The target is a PTS EIIA type-2 domain-containing protein from Bacillota: MGFQFIPQLIETDVCVKDKEEVIRHLADKLKAHGCSDAAYADKVLLREQEYPTGLRTKCAAIAIPHAFDPAISGNHVALAILQHPIRFCNMEDTDSEIDVDMVFLMAISSAHEQLEMLQTIMRMLGDDTLFIRLVRLHDADEVCRQLNAFIEGQKS

The starting design is a 68-residue minibinder: FSREQLAAMEDLRRLLSFLRRLQAASRRGEATPELRRQVEEAFDRAAERLERMESDAFIMAMEAVYRE

Here is the predicted structure of the unmutated complex.
């Protein structure tokens, strides 16, 4: 069984003013959990500027910021469900911005695990209702359960 | 799409084809070790490509395949 979300890396009702704040907030969670070092936030911010990660879904928009960092330990994603959308540049049209509802800061140390997570993201992007359900939740454990259930259902 | 992206798309289409075959075979109780190995090989190949490419280029190739 590949990647799973953990509730310690999920936060609901996140209120930040811009993408730098949410990326630093999530990177702090990864560092506190032992998944990354102090340099990860800066590496992610530099990469996001050059290679934006905003992605539109059918009913919402997400961002999947990430960077290469040899100090990454394990395979984790820190997730923020935003109280108010914030702007990220669109991956598919970098001159435009989209209002993002959820941010997935990836800290994945292997290409196999990254591919699994990307497959999951692609299936989420195609689902009509998942993100609508998730953005209305206020309990990190319930968000985690629904995400991991979605992952398990895609495999069967 | 770049040459690298077109190659990634081929690898990803092959992976999805084997995954669909495995799902169908599993529903019929006909999944074989050979089919599982083919899925694993296709997955490994796609993961190796992701490792060698910029991730955003791979992600865009992947999105294009999944929209098909």

The site centers on a helical stretch of the target from A111 to M122, where L115, L118 and M122 offer a hydrophobic surface. Nearby lie the target's R47 and its loop residues Y51, I64, H66, M91 and E92. The binder meets this site with its second and third helices and the loop between them. All the structures here, and all the gains, losses and neutral effects, are computed estimates rather than measurements.

The first mutant is D56H, near the start of the binder's third helix, where the aspartate forms a salt bridge with the target's R47 and touches its Y51. The mutant ranks better and becomes the running best. Histidine gives up the salt bridge but stays against Y51 and also reaches the target's M91, so the broader packing of its ring probably outweighs the lost charge pair.

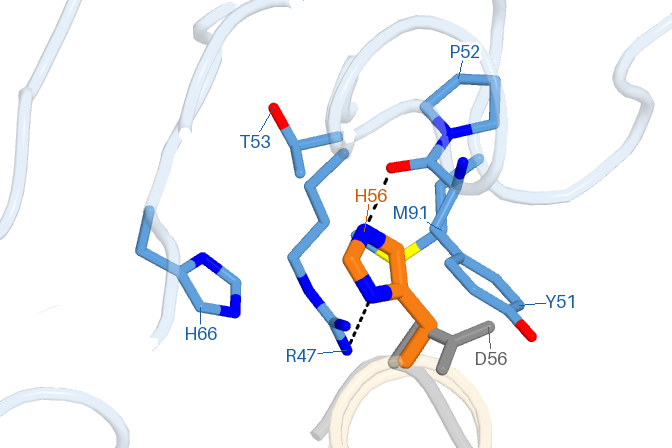
D56H beside target residues R47, Y51 and M91, with the old side chain in gray, the new one in orange and the target's residues in blue. In every panel, a dashed line is a polar contact in that particular model; the text follows the consensus of the predictions, so the two can differ.

Y66S replaces a tyrosine near the far end of that helix, which hydrogen-bonds to the target's Q119 and rests on its M122. The calculation strongly disfavors it. No reliable arrangement of the complex emerges, so there are no new contacts to inspect. Serine keeps a hydroxyl but presumably lacks the reach and surface of the ring.

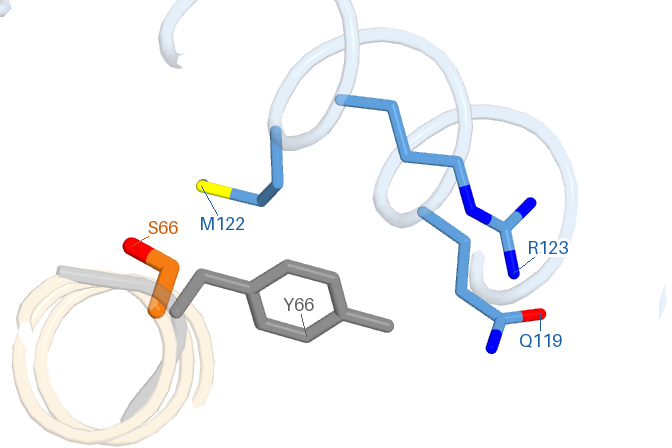
Y66S laid onto the earlier design's pose, with target residues Q119, M122 and R123.

E54W and I59Y come together. The binder's loop residue E54 lies against the target's Y51, while I59, in the third helix, sits among the target's I64, M91 and L118. This pair ranks far worse, and the binder's placement becomes uncertain. Either large aromatic could be crowding the interface, but this mutant cannot tell us which.

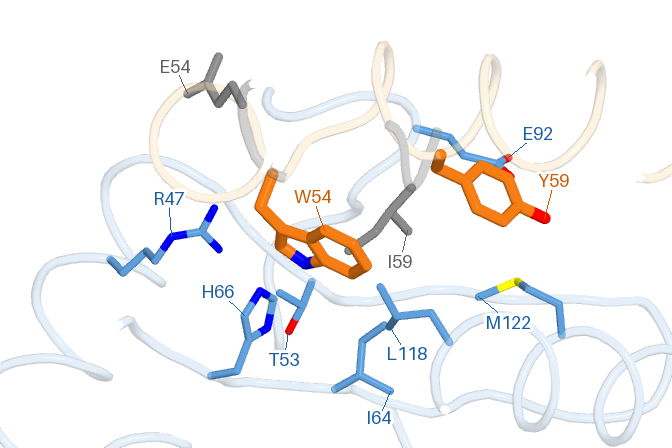
E54W and I59Y among target residues including R47, I64, H66 and L118.

In the second helix, L50F changes a leucine that touches A111, Q114 and L115 on the target. It is predicted to weaken binding greatly, and it yields no dependable model of the complex. Both side chains are hydrophobic, which suggests a problem of shape: a rigid, flat ring may not fit where leucine does.

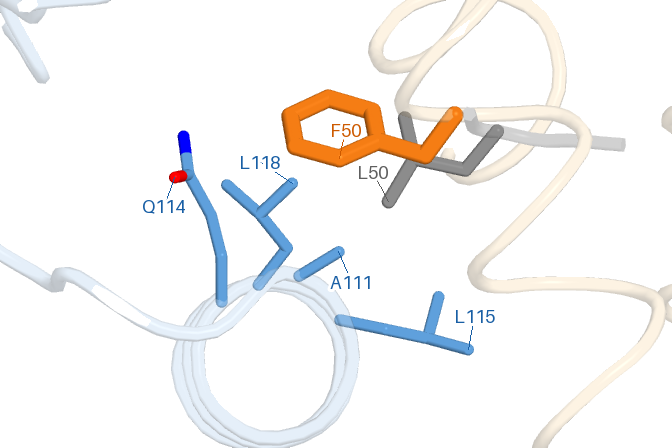
L50F with target residues A111, Q114, L115 and L118.

E54F returns to the loop glutamate beside the target's Y51, this time as a lone replacement. The result is computed to be highly unfavorable, with no clear docking position. Phenylalanine adds bulk and removes a negative charge close to the target's R47, and either change could be responsible.

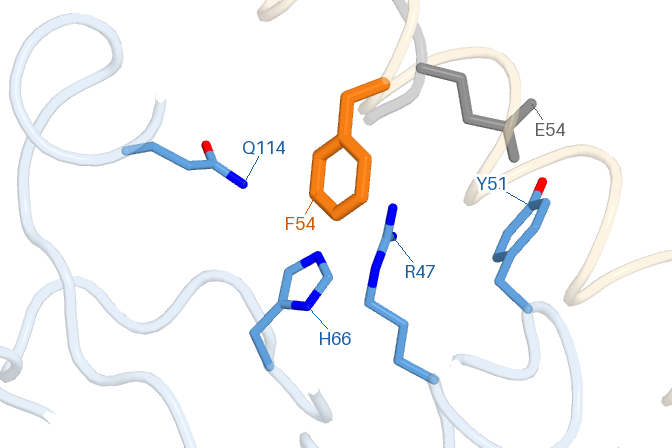
E54F laid onto the earlier design's pose, with target residues R47, Y51, H66 and Q114.

F43Y adds a hydroxyl to a second-helix ring that lies across the target's H112, L115 and E116. The calculation favors it, and it joins H56 in the running best. Tyrosine still contacts H112 and L115, and now hydrogen-bonds to the target backbone at H112 and E116. The binder's L50 also gains contact with the target's L118. The likely advantage is a polar anchor added with little disturbance to the ring's packing.

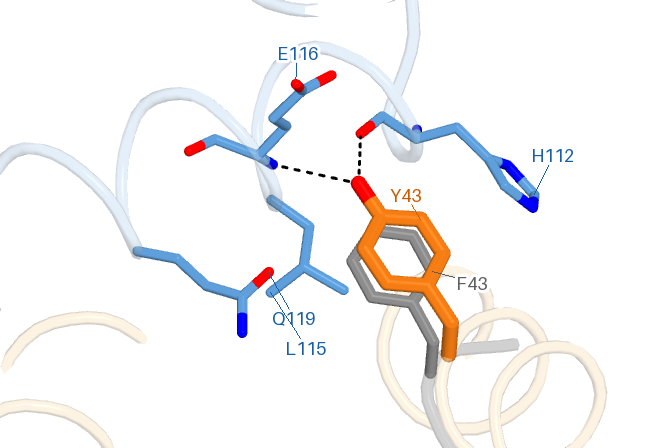
F43Y with target residues H112, L115, E116 and Q119.

Next, I59Y appears alone, replacing the isoleucine nestled among the target's I64, M91 and L118. It ranks far worse than the running best, and the binder cannot be placed with any certainty. Tyrosine is probably too long or too polar for this hydrophobic recess. This replacement could have been enough to explain the earlier result with E54W.

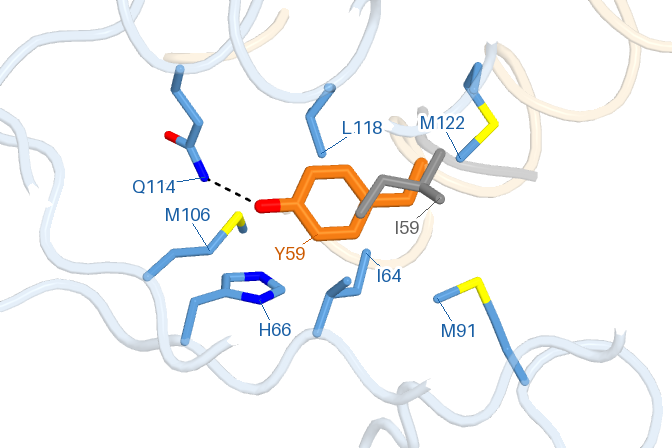
I59Y among target residues including I64, H66, M91 and L118.

E63W alters a third-helix glutamate that touches the target's M122 and sits near the negative charge of its E92. The replacement is predicted to be deleterious. Yet tryptophan contacts the target's L55, T57, E92, M122 and L125, and hydrogen-bonds to E92. Elsewhere, binder M62 gains target L115, while binder L50 loses target L118. These contacts do not readily explain the decline, though the large ring may change how the binder sits.

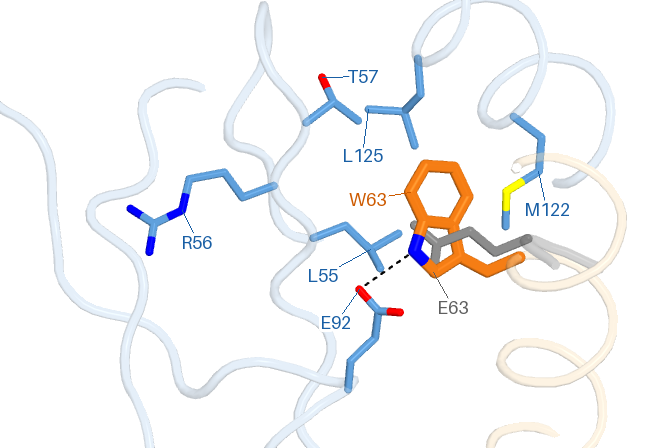
E63W with target residues including L55, T57, E92, M122 and L125.

The next mutant combines E54D and I59L. In the running best, E54 forms a salt bridge with the target's R47 and touches its Y51, while I59 meets the target's I64, M91 and L118. The combination is strongly disfavored. Aspartate keeps the bridge but loses Y51, and leucine keeps the same neighbors as isoleucine. Binder R67 gains a hydrogen bond to the backbone of target R56, and binder L50 loses target L118. Shorter reach or altered branching may be at fault, but the two cannot be separated.

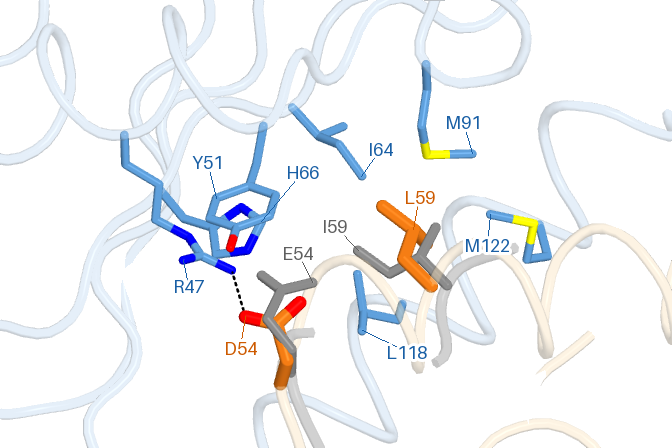
E54D and I59L with target residues including R47, Y51, I64, M91 and L118.

L50E puts a charge in place of the leucine that now touches the target's A111, Q114, L115 and L118. It ranks far worse. The binder shifts, and the glutamate forms a salt bridge and a backbone hydrogen bond with target R47, hydrogen-bonds to target H66 and touches L118. Binder residues Y43 and E51 find new contacts, but Y43 and D44 lose their hydrogen bonds to the target helix. Satisfying the new charge appears to cost the binder its original seating.

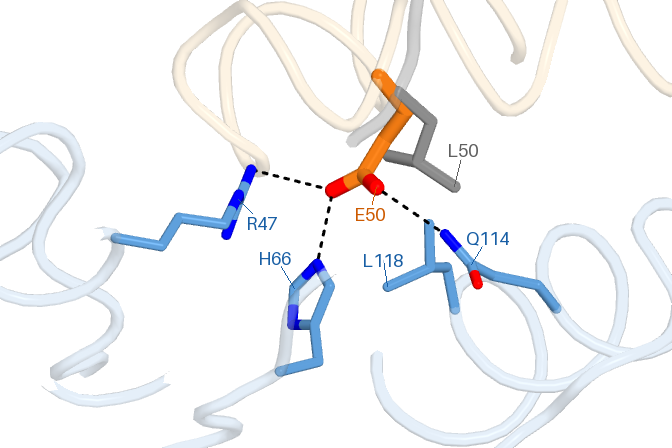
L50E with the old binder laid onto the new pose, beside target residues R47, H66, Q114 and L118.

L16D lies in the binder's first helix, where the leucine has no consistent contact with the target. It is computed to be unfavorable. Aspartate makes no lasting contact either, but binder Y43 loses its bond to the backbone of target E116, L50 loses target A111, and Y66 picks up target R123. The effect is probably indirect, since aspartate suits helices poorly and may disturb the binder's own packing.

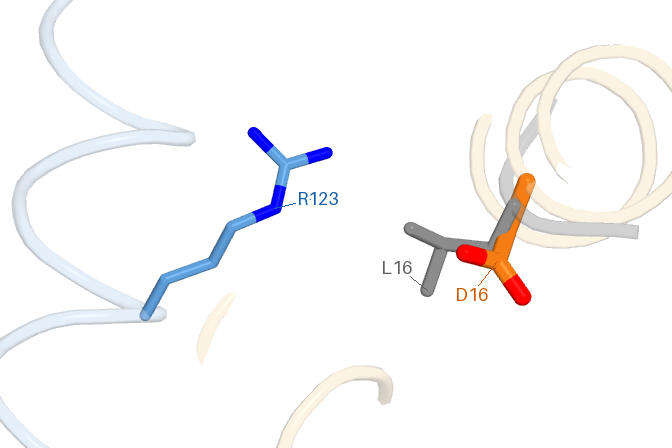
L16D shown with target residue R123.

Y66L offers a hydrophobic substitute for the tyrosine that meets the target's Q119 and M122. Binding is predicted to be much weaker, and the modelled complex is too uncertain to read. Leucine could in principle lie against a methionine, so hydrophobic character alone seems insufficient here.

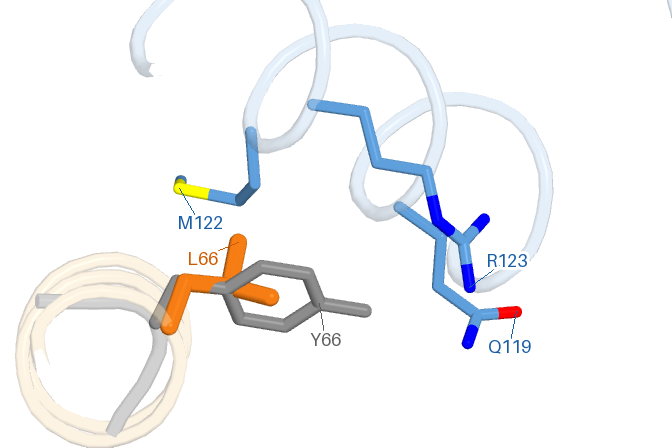
Y66L laid onto the earlier design's pose, with target residues Q119, M122 and R123.

E51Y and F58T change both interface helices at once: E51 in the second touches the target's A111, and F58 in the third rests on its L115. Together they are predicted to be strongly deleterious, leaving no trustworthy bound structure. Threonine may leave a hydrophobic gap, or tyrosine may crowd the target helix, but neither replacement is tested alone.

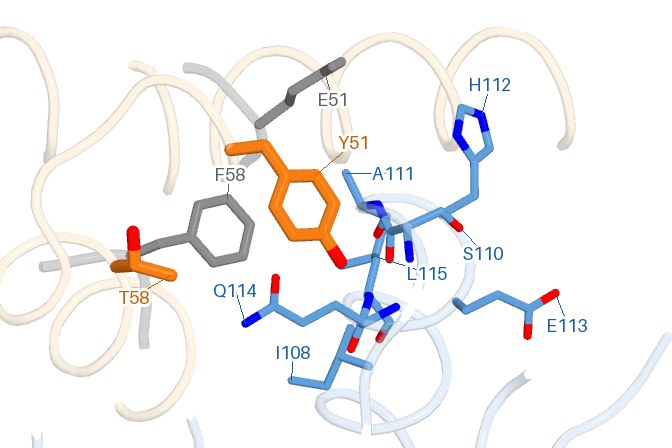
E51Y and F58T laid onto the earlier design's pose, with target residues including A111, Q114 and L115.

With Y66T, a small branched side chain takes over from the ring beside the target's Q119 and M122. This mutant ranks far worse and has no well-defined position on the target. Threonine probably shares serine's lack of reach, and its branching is also less comfortable in a helix.

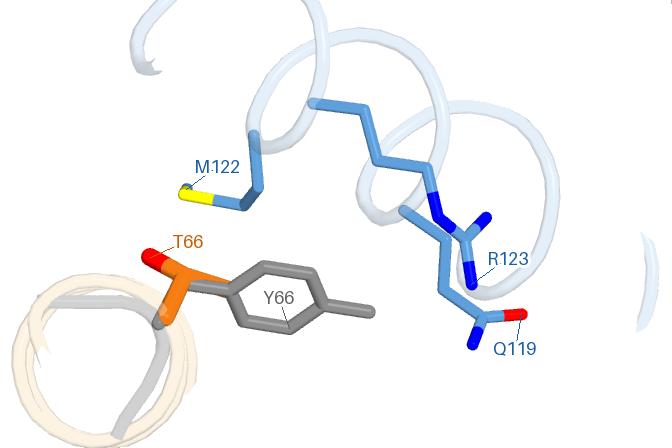
Y66T laid onto the earlier design's pose, with target residues Q119, M122 and R123.

H56F exchanges one ring for another at the binder position touching the target's Y51 and M91. The calculation disfavors it by a wide margin and cannot settle the binder's placement. Histidine's earlier benefit therefore seems to involve more than being aromatic. Its smaller size or its polarity may matter this close to the target's R47.

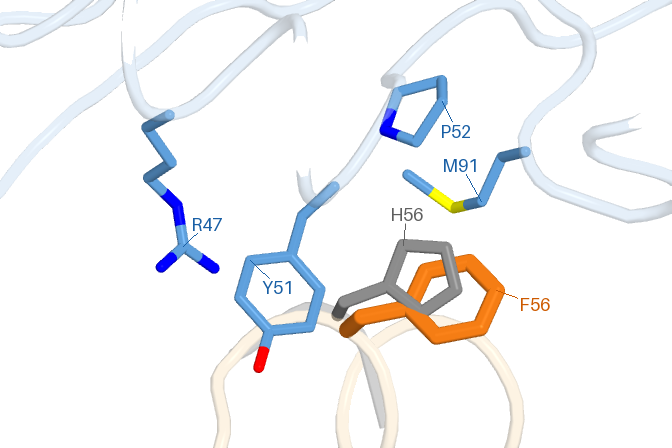
H56F laid onto the earlier design's pose, with target residues R47, Y51, P52 and M91.

S55Y and Y66M alter opposite ends of the third helix. The serine hydrogen-bonds to the target's R47 and H66, while the tyrosine engages its Q119 and M122. The pair is computed to be very unfavorable, with no credible interface to examine. A ring at 55 may overfill a tight polar spot, although the other mutants at 66 suggest that losing that tyrosine could suffice.

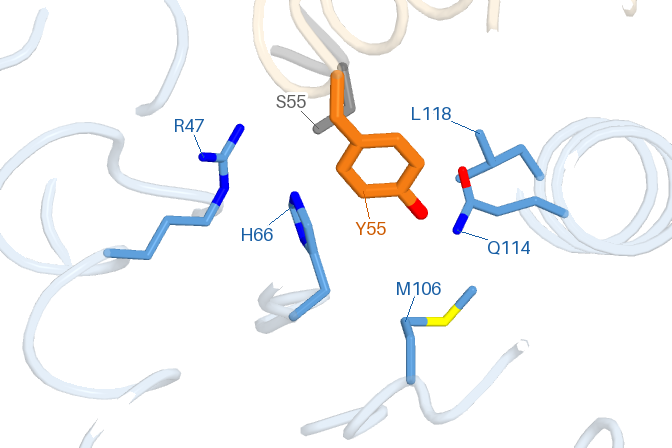
S55Y with target residues R47, H66, M106, Q114 and L118.

H56N arrives with E63L, replacing the histidine against the target's Y51 and M91 and the glutamate near its E92 and M122. This mutant is predicted to strengthen binding, and both replacements enter the running best. Asparagine keeps histidine's packing partners and adds hydrogen bonds to target R47 and to the target backbone at Y51 and P52. Leucine touches E92 and M122 without bringing like charges together. Meanwhile, binder L50 loses target A111, and Y66 loses its hydrogen bond to target Q119. The new bonds, the relief of repulsion, or both could account for the gain.

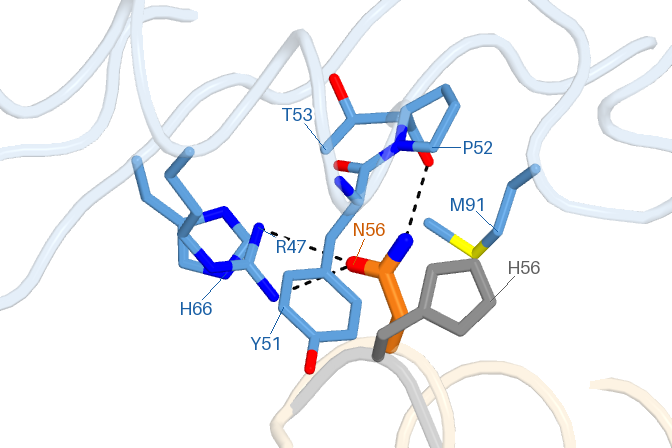
H56N with target residues including R47, Y51, P52 and M91.

D44E lengthens a second-helix acid that hydrogen-bonds to the target's H112. Its effect is predicted to be about neutral, so the running best keeps D44. Glutamate makes the same bond, suggesting that either length can serve. Binder L50 regains target A111 and Y66 regains its bond to target Q119, without evident benefit.

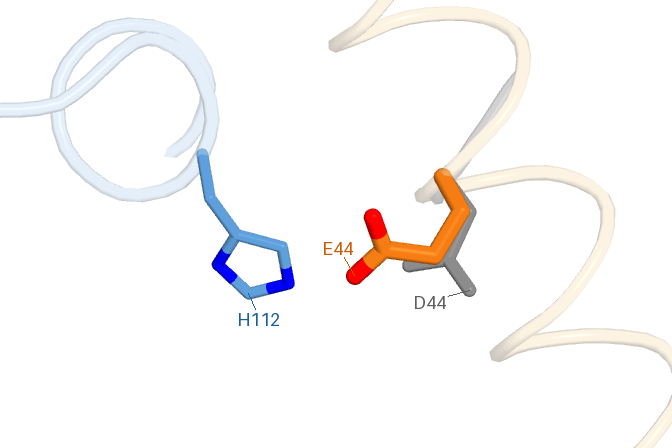
D44E beside target residue H112.

E51D shortens another acid on that helix, the one lying against the target's A111. It ranks about level with the running best and is not carried forward. Aspartate still touches A111, so this contact apparently does not need the longer side chain.

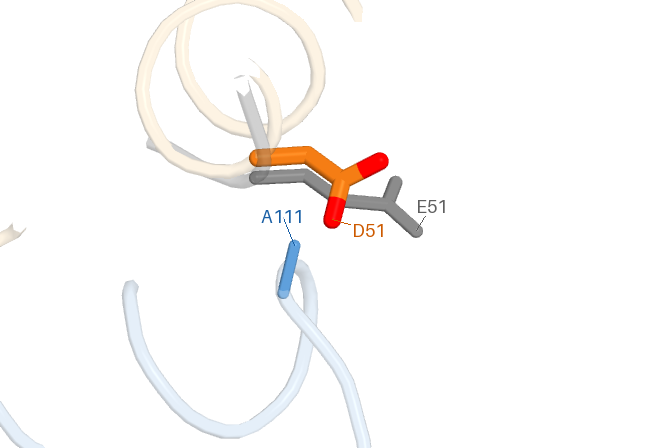
E51D beside target residue A111.

The best design overall carries F43Y, D56N and E63L relative to the start: FSREQLAAMEDLRRLLSFLRRLQAASRRGEATPELRRQVEEAYDRAAERLERMESNAFIMAMLAVYRE

It ranks far better than the starting design, and its interface is predicted with confidence.

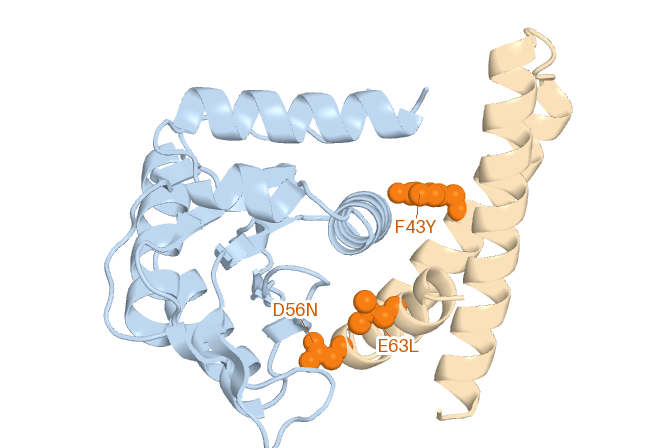
The whole final complex, with the target in pale blue, the binder in pale orange and the side chains that differ from the start as orange spheres.

For this target, the predictions favor a closely fitted hydrophobic center. The binder's L50, F58, I59 and M62 together cover the target's M91, L115, L118 and M122, with leucine preferred at 50 and isoleucine at 59 among the residues tried. Tyrosines flank this patch: one at 43 that can hydrogen-bond to the target backbone, and one at 66 resting on the target's M122. The ring at 66 probably matters more than its hydrogen bond, which the best design lacks.

Around the target's R47, Y51 and H66, the predictions favor polar side chains on the binder: glutamate at 54, serine at 55 and a compact polar residue at 56. Asparagine at 56 combined with leucine at 63, which leaves no acid at that position to face the target's E92, is the best pairing seen. Binder positions 44 and 51 accept either aspartate or glutamate.

The changes to avoid, by these calculations, are phenylalanine at 50, 54 or 56, tyrosine at 59, tryptophan at 63, a small or aliphatic residue at 66, and an acid in place of L16 or L50. A side chain that touches more of this target does not necessarily rank better, and added contacts seem most useful when the hydrophobic center stays in place.